Researcher: The target is TsaE, the ATPase subunit of the tRNA threonylcarbamoyltransferase complex, from Flavobacteriaceae: MNIIYNIEDLDDIAKLLVSQAKSNLILFHGDMGVGKTTLIKAILKHLGCNADSKSPTFSIVEEYNCQAGSLVYHMDCYRLENEEEAYEMGLYEYFDEEHLTLIEWPSRISAMLPDSGLNVYLEFVDPDTRKISLK

The starting binder is a nanobody: QVQLVESGGGLVQAGGSLRLSCAASGSNSEHNFTGWYRQAPGKQRELVAAIFKRGLTVYADSVKGRFTLSRDNAKNTVYLQMNSLKPEDTAVYYCNVPSDDGYWGQGTQVTVSS

Modelled complex:
């Protein structure tokens, strides 16, 4: 499924992506600055989430308390050196299918990721327009 | 909380047409994102089509060119026009606005005979 959308559609893209995340795992692919974090923030807004960091020993994972008492995780793998580091941190524990987990730079941890995740490929079109491909 | 009621399902021969309706009511009745989903026996619920607040429409590849979304803002109703129906379109059809509470209506049965 391919969608070309305007920045004003961002909130509805967020609703769509949540509806498509059957395994509670969304993997965001795309170049630096393409808008992955902006799209993640739109998802968090849709879910009524407030920031509540509970991982003081490292900053890769942010935990959010959201509407109806649900938990959502945002994981940014950009600065991981290798997959062994991610394994030593226990990052695989966040793939429990019970809590929605949103991952930037998922290629940094590809071997530990389950096959069931929603892959979102984000591409620049113009300043106000993006293309997403869902796999 | 928005309440959604699906209607318009039925039995139709292959190649036939049906129009499904999704009527919205409740405390937030402004026109918003509305998705149509379907679930066949023994399968997961899947997205069929969605209409965005600004009117952008999205279709699953399996229904593209056969199904058309439209919206009547005065009635807070979204219509799914289903043409050239196939036996594999047989399912319970649901309309939904995605939310954290997982709210789903009763759905409407569509049965396409060969």
């Amino acid at each position: 499924m391919n969608i070309i959308y305007n920045i004003e559609d961002l909130d509805d893209i967020a609703k769509l992506l949540v509806s498509q995340a059957k395994s509670n795992l969304i993997l965001f692919h795309g170049d630096m600055g393409v808008g992955k974090t902006t799209l993640i923030k739109a998802i968090l807004k849709h879910l009524g989430c407030n920031a509540d960091s509970k991982s003081p020993t490292f900053s890769i994972v942010e935990e959010y308390n959201c509407q109806a008492g649900s938990l959502v995780y945002h994981m940014d793998c950009y600065r991981l050196e290798n997959e062994e580091e991610a394994y030593e941190m226990g990052l695989y524990e966040y793939f429990d299918e019970e809590h929605l987990t949103l991952i930037e730079w998922p290629s940094r941890i590809s071997a530990m990721l389950p096959d069931s995740g929603l892959n979102v490929y984000l591409e620049f079109v113009d300043p106000d327009t993006r293309k997403i491909s869902l796999k | 909380q928005v309440q959604l009621v699906e209607s318009g399902g039925g039995l139709v021969q292959a190649g036939g047409s049906l129009r499904l309706s999704c009527a919205a009511s409740g405390s937030n009745s402004e026109h918003n994102f509305t998705g149509w989903y379907r679930q066949a026996p023994g399968k997961q619920r899947e997205l069929v089509a969605a209409i965005f607040k600004r009117g952008l429409t999205v279709y699953a590849d399996s229904v593209k060119g056969r199904f058309t979304l439209s919206r009547d803002n005065a009635k807070n109703t979204v219509y799914l026009q289903m043409n050239s129906l196939k036996p594999e379109d047989t399912a319970v059809y649901y309309c939904n606005v995605p939310s954290d509470d997982g709210y789903w209506g009763q759905g409407t049965q569509v049965t396409v005979s060969s």

Where do they meet?

Modeller: Mainly on the target's N-terminal strand, from Met1 to Tyr5, and the adjoining helix, which offers acidic Glu8, Asp9 and Asp12, hydrophobic Ile13 and Leu16, and basic Lys15. All structures and outcomes here are computer predictions, not laboratory measurements. Numbering runs sequentially along each chain, without an antibody scheme. Substitutions are always in the binder, and the residues they touch are the target's. Each design is compared with the parent, the best so far.

Researcher: In CDR2, Phe52 rests on target Asp9, Asp12 and Ile13, while Arg54 forms salt bridges with Glu8 and Asp9. What about Phe52 to Tyr with Arg54 to Lys?

Modeller: That design ranks far lower, with no reliable binding pose. Both substitutions look conservative, but the added hydroxyl may not fit against the helix, or lysine may pair less well with the acids.

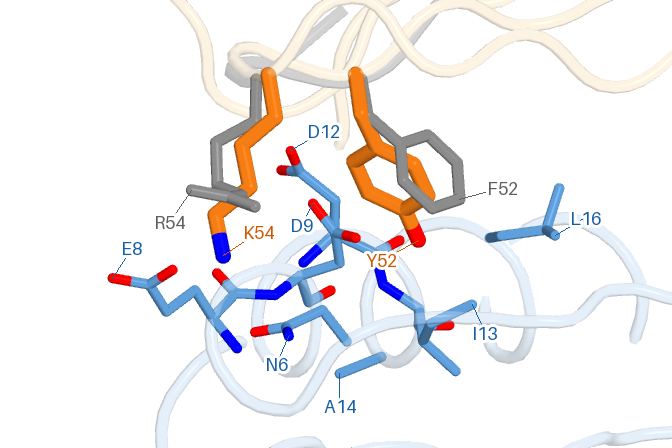
Phe52 to Tyr and Arg54 to Lys, overlaid on the parent's pose near target Glu8, Asp9, Asp12 and Ile13, with old side chains gray, new ones orange and target residues blue. The close-ups each come from a single predicted structure, whose polar contacts are dashed; the text goes by what most predictions agree on, which may be fewer bonds.

Researcher: Take Lys53 to Arg and Pro98 to Ile. Lys53 makes a backbone hydrogen bond to target Asp12, and Pro98, in CDR3, touches Ser19.

Modeller: This outperforms in silico and becomes the parent. Arg53 keeps the backbone bond and adds packing and a salt bridge with Asp12, though it nears the like charge of Lys15. Ile98 lies against Leu16, while binder Arg45 loses its backbone bond to target Lys22. Either charge pairing or better hydrophobic cover could explain the gain.

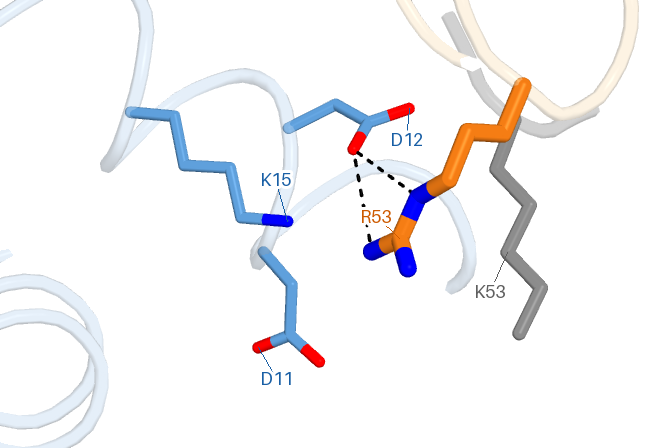
Lys53 to Arg beside target Asp11, Asp12 and Lys15.

Researcher: In CDR2, Leu56 leans on target Tyr5 and Val58 on Ile3. How do Leu56 to Gly and Val58 to Thr fare?

Modeller: They rank lower, and the pose shifts. Thr58 still meets Ile3 and bonds to the Ile4 backbone, but Gly56 holds no lasting contact. Binder Phe33 leaves Lys15, framework Leu47 leaves Gln20, and Arg54 loses its Asp9 salt bridge. The new bond apparently cannot repay the lost packing.

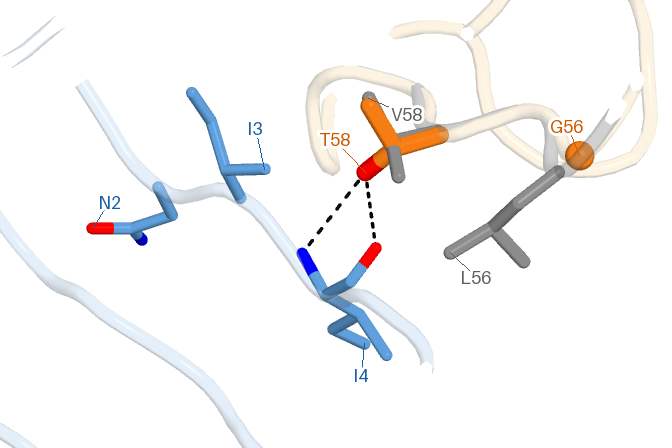
Val58 to Thr and Leu56 to Gly near target Asn2, Ile3 and Ile4, with the old binder overlaid on the new pose.

Researcher: And Arg54 to Thr with Val58 to Ile? That replaces the arginine paired with target Glu8 and Asp9, and the valine on Ile3.

Modeller: The design ranks higher, and both substitutions carry forward. Thr54 sits against both acids and hydrogen-bonds to Asp9, so a positive charge is not required here. Ile58 reaches Leu16 as well as Ile3, possibly filling the space between strand and helix.

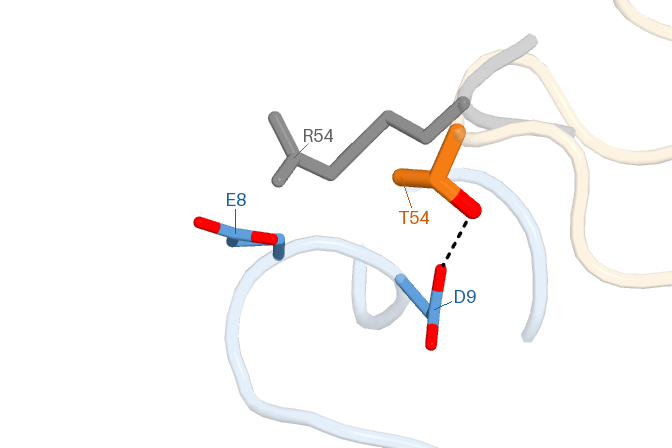
Arg54 to Thr beside target Glu8 and Asp9.

Researcher: Arg53 lies against target Asp12, bonded through the backbone, and Leu56 contacts Tyr5. Suppose we take Arg53 to His and Leu56 to Ser.

Modeller: It underperforms badly in silico. His53 keeps the backbone bond and packing and adds another hydrogen bond to Asp12, while Ser56 only grazes Asp9. Losing leucine's bulk is a plausible cause, though histidine's weaker charge may contribute.

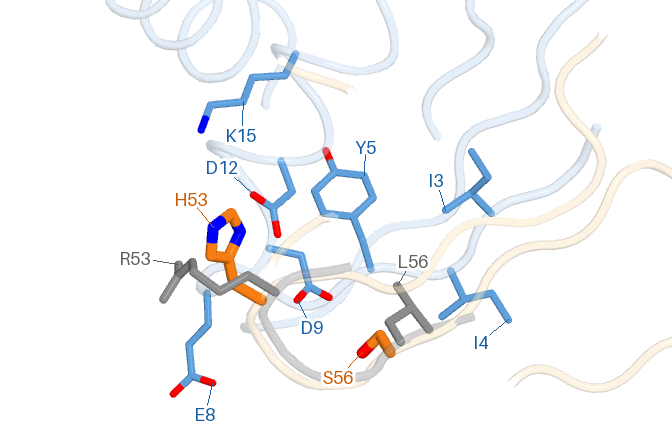
Arg53 to His and Leu56 to Ser near target Tyr5, Asp9, Asp12 and Lys15.

Researcher: Phe33, in CDR1, covers target Asp12, Lys15 and Leu16, and Phe52 covers Asp9, Asp12 and Ile13. What follows from Phe33 to Ile and Phe52 to Gly?

Modeller: A lower rank. Ile33 misses Leu16, and Gly52 merely brushes Asp12. Binder Asn32 gains a hydrogen bond to Lys15, and binder Ile58 and Asp61 reach Met1, but these probably cannot make up for uncovering the helix's hydrophobic face.

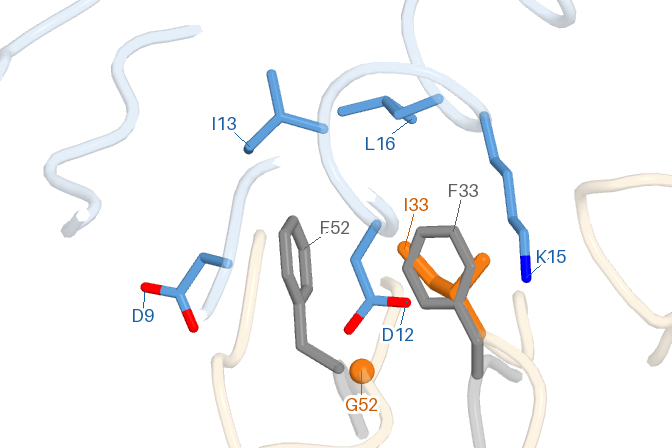
Phe33 to Ile and Phe52 to Gly facing target Asp12, Ile13, Lys15 and Leu16.

Researcher: Consider Thr54 to Asn and Ile98 to Gln. Thr54 touches target Glu8 and bonds to Asp9; Ile98 rests on Leu16.

Modeller: The design falls far below the parent, and no dependable pose emerges. A polar amide is likely a poor partner for Leu16, although asparagine may also fail to match threonine's fit.

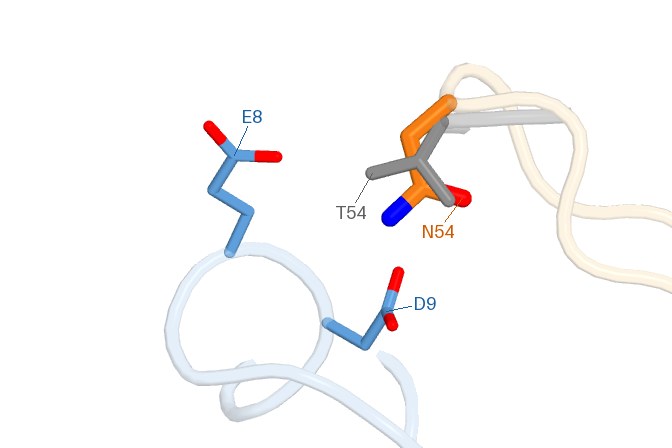
Thr54 to Asn near target Glu8 and Asp9, overlaid on the parent's pose.

Researcher: What about Phe52 to Val and Thr54 to Tyr, where the old residues together span target Glu8, Asp9, Asp12 and Ile13?

Modeller: This ranks much lower, with the binder's placement uncertain. Valine may be too short to cover Ile13, or tyrosine too bulky beside the acids.

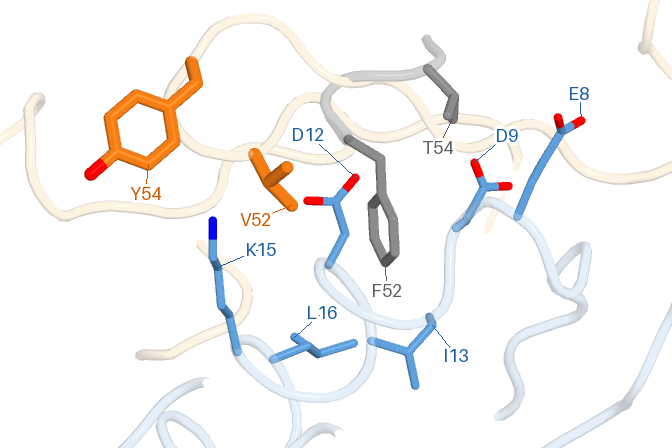
Phe52 to Val and Thr54 to Tyr near target Glu8, Asp9, Asp12 and Ile13.

Researcher: Now Phe52 to Met, at that same helix contact, with Tyr59 to Leu. Tyr59, in CDR2, only skims target Met1.

Modeller: It underperforms in silico. Met52 touches Asp9, Asp12 and Ile13 just as phenylalanine does, Leu59 still skims Met1, and binder Asp61 gains a bond to the Met1 backbone. The contacts don't explain the drop; perhaps a rigid ring fits better than a flexible chain.

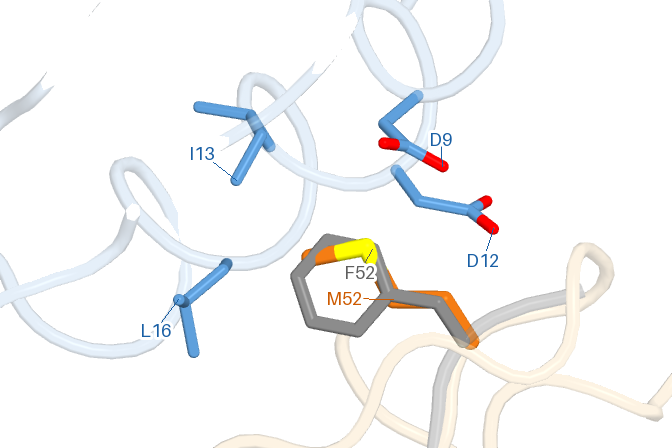
Phe52 to Met beside target Asp9, Asp12, Ile13 and Leu16.

Researcher: How about Phe33 to Lys and Tyr59 to Phe? Phe33 lies over target Asp12, Lys15 and Leu16, and Tyr59 is at the edge of Met1.

Modeller: The rank drops steeply, and there is no trustworthy pose. Lysine could pair with Asp12, but it would also put a charge beside Lys15 and hydrophobic Leu16, making it the likelier cause.

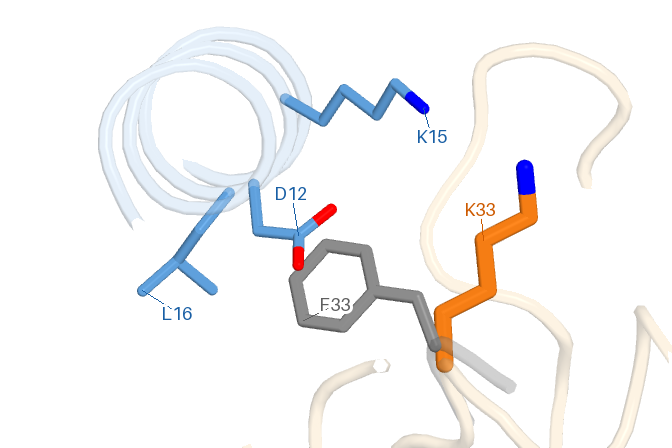
Phe33 to Lys near target Asp12, Lys15 and Leu16.

Researcher: At the same spot, take Phe33 to Leu, along with Asp101 to Glu in CDR3, where the aspartate has no stable target contact.

Modeller: This design outperforms the parent in silico and replaces it. Leu33 keeps Asp12 and Leu16 but lets go of Lys15, and Glu101 also stays off the target. A smaller hydrophobic side chain may sit more comfortably here, though an indirect effect of Glu101 remains possible.

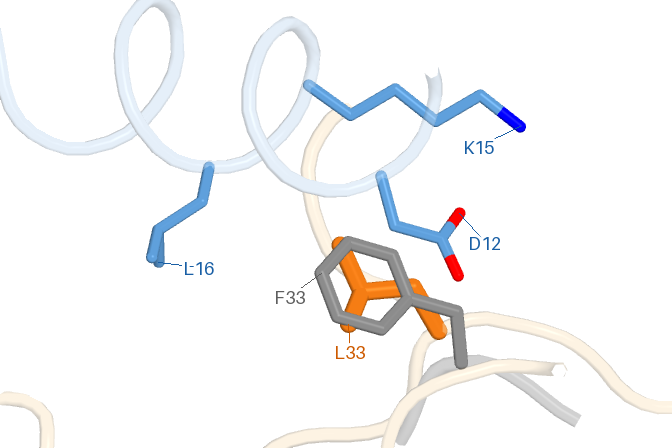
Phe33 to Leu beside target Asp12, Lys15 and Leu16.

Researcher: Leu33 now touches target Asp12 and Leu16, and Ile58 spans Ile3 and Leu16. What do Leu33 to Phe and Ile58 to Tyr do?

Modeller: Together they rank lower. Phe33 regains Lys15, Tyr58 trades Leu16 for Met1, and binder Leu47 loses Gln20. The rings may be too large to settle around Leu16.

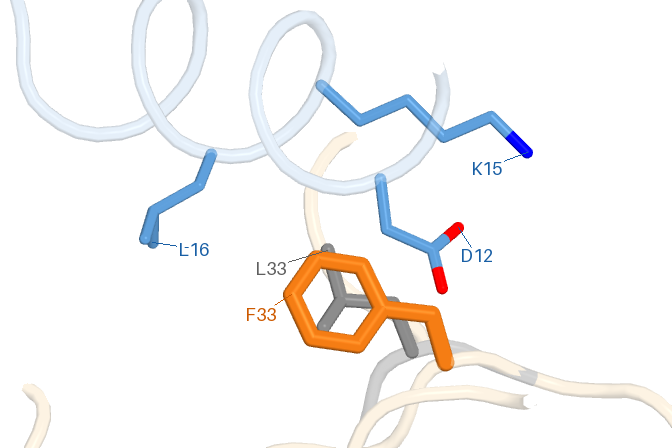
Leu33 to Phe beside target Asp12, Lys15 and Leu16.

Researcher: And Leu33 to Phe, again over target Asp12 and Leu16, paired with Leu56 to Phe? In this parent Leu56 rests on Asp9.

Modeller: That underperforms by a wide margin in silico, without a convincing pose. Earlier parents dock with Phe33, so crowding by the ring at 56 is the stronger suspect.

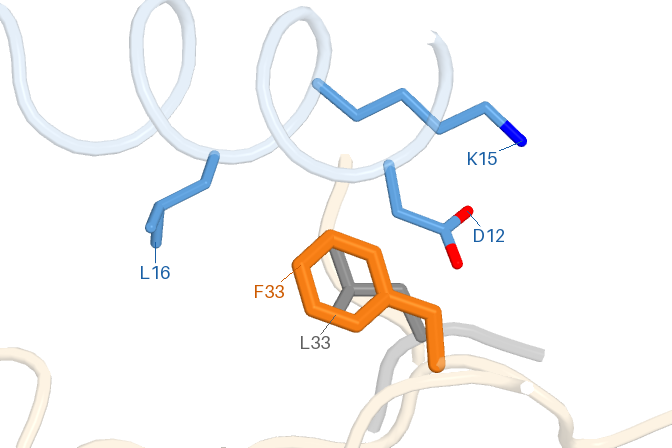
Leu33 to Phe near target Asp12, Lys15 and Leu16.

Researcher: Consider Leu56 to Arg, next to target Asp9, and Ser99 to Tyr. Ser99, in CDR3, touches Lys15 and hydrogen-bonds to His46.

Modeller: It ranks far lower. Arg56 forms a salt bridge with Asp9, bonds to the Ile4 backbone and lies along Ile4 and Tyr5. Tyr99 touches Lys15 and His46 but lacks the hydrogen bond. That loss, or the cost of confining arginine's charge, may matter, but the contacts alone don't account for so large a fall.

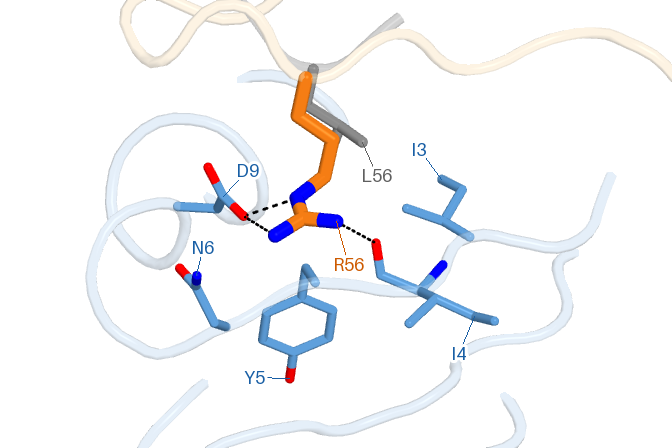
Leu56 to Arg among target Ile4, Tyr5 and Asp9.

Researcher: What of Arg53 to Lys and Tyr59 to Gly? Arg53 has its backbone bond to target Asp12 and sits near Lys15, while Tyr59 hardly reaches Met1.

Modeller: The design ranks about level, so the parent stays. Lys53 keeps the backbone bond, and Gly59 remains marginal. This suggests that the bond matters more than which basic residue is present, and that Ile98 may have supplied much of the earlier gain.

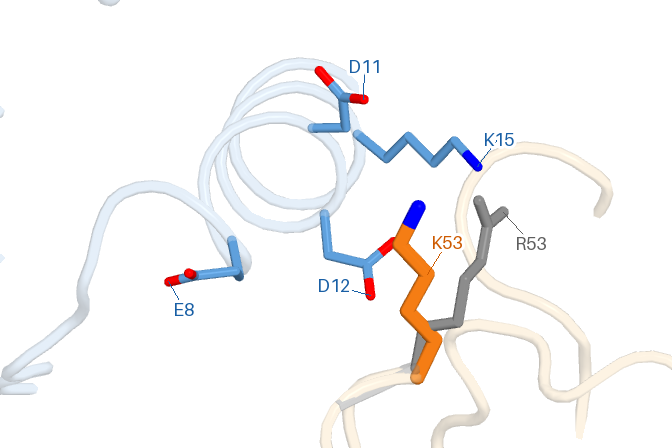
Arg53 to Lys near target Asp11, Asp12 and Lys15.

Researcher: His31, in CDR1, makes no lasting contact, and Ile58 touches target Ile3 and Leu16. How do His31 to Asp and Ile58 to Val compare?

Modeller: There is essentially no change in rank, and neither is kept. Asp31 stays clear of the target. Val58 holds only Ile3, but binder Phe52 now reaches Leu16, which may compensate.

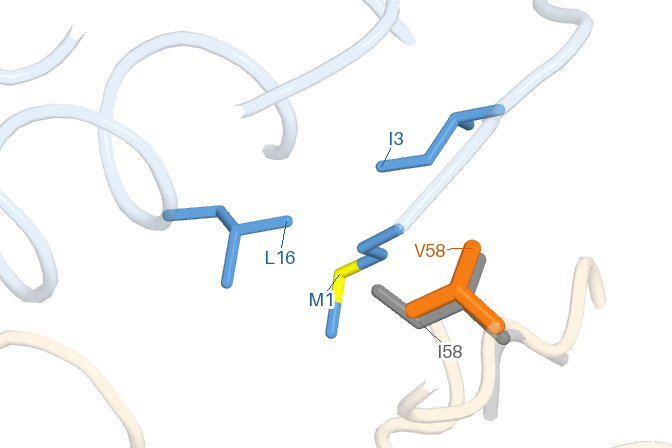
Ile58 to Val near target Met1, Ile3 and Leu16.

Researcher: And Asn32 to Tyr with Thr34 to Ile? Neither CDR1 residue consistently touches the target.

Modeller: It matches the parent in silico without displacing it. The new side chains also make no persistent contact, which probably explains the tolerance.

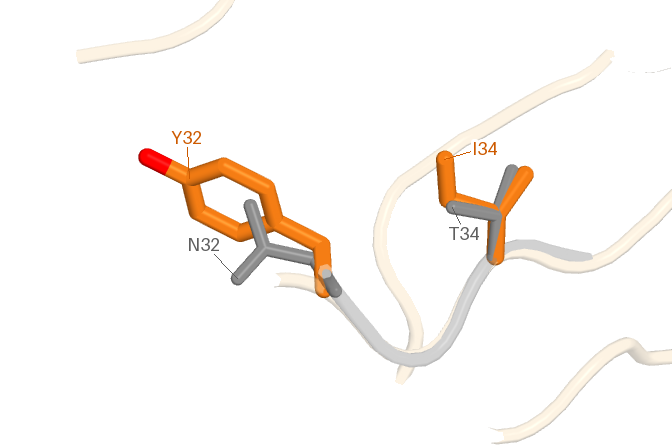
Asn32 to Tyr and Thr34 to Ile, with no target residue close enough to draw.

Researcher: Which design is best overall?

Modeller: The one carrying Phe33 to Leu, Lys53 to Arg, Arg54 to Thr, Val58 to Ile, Pro98 to Ile and Asp101 to Glu. It ranks far higher than the start, with a confidently predicted interface: QVQLVESGGGLVQAGGSLRLSCAASGSNSEHNLTGWYRQAPGKQRELVAAIFRTGLTIYADSVKGRFTLSRDNAKNTVYLQMNSLKPEDTAVYYCNVISDEGYWGQGTQVTVSS

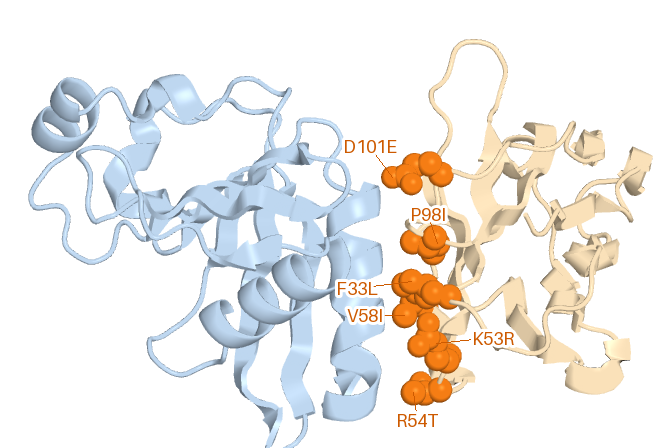
The final complex, with the target pale blue, the binder pale orange and side chains that differ from the start as orange spheres.

Researcher: What does this target want from a binder?

Modeller: Since the substitutions come in pairs, individual preferences are inferences. The predictions favor well-fitted hydrophobic cover: binder Leu33 and Ile98 on target Leu16, Phe52 over Asp9, Asp12 and Ile13, Leu56 beside Asp9, and Ile or Val at 58 on Ile3. Around that core they favor small, polar Thr54 bonded to Asp9, Arg or Lys at 53 with a backbone bond to Asp12, and Ser99 bonded to His46. Framework Leu47 adds packing on Gln20, while binder positions 31, 32, 34 and 59 appear tolerant.

They argue against replacing Phe52 or Leu56, putting a charge at 33 or an amide at 98, and adding rings at 54, 58 or 99. Above all, they disfavor giving up snug packing merely to gain a hydrogen bond or salt bridge.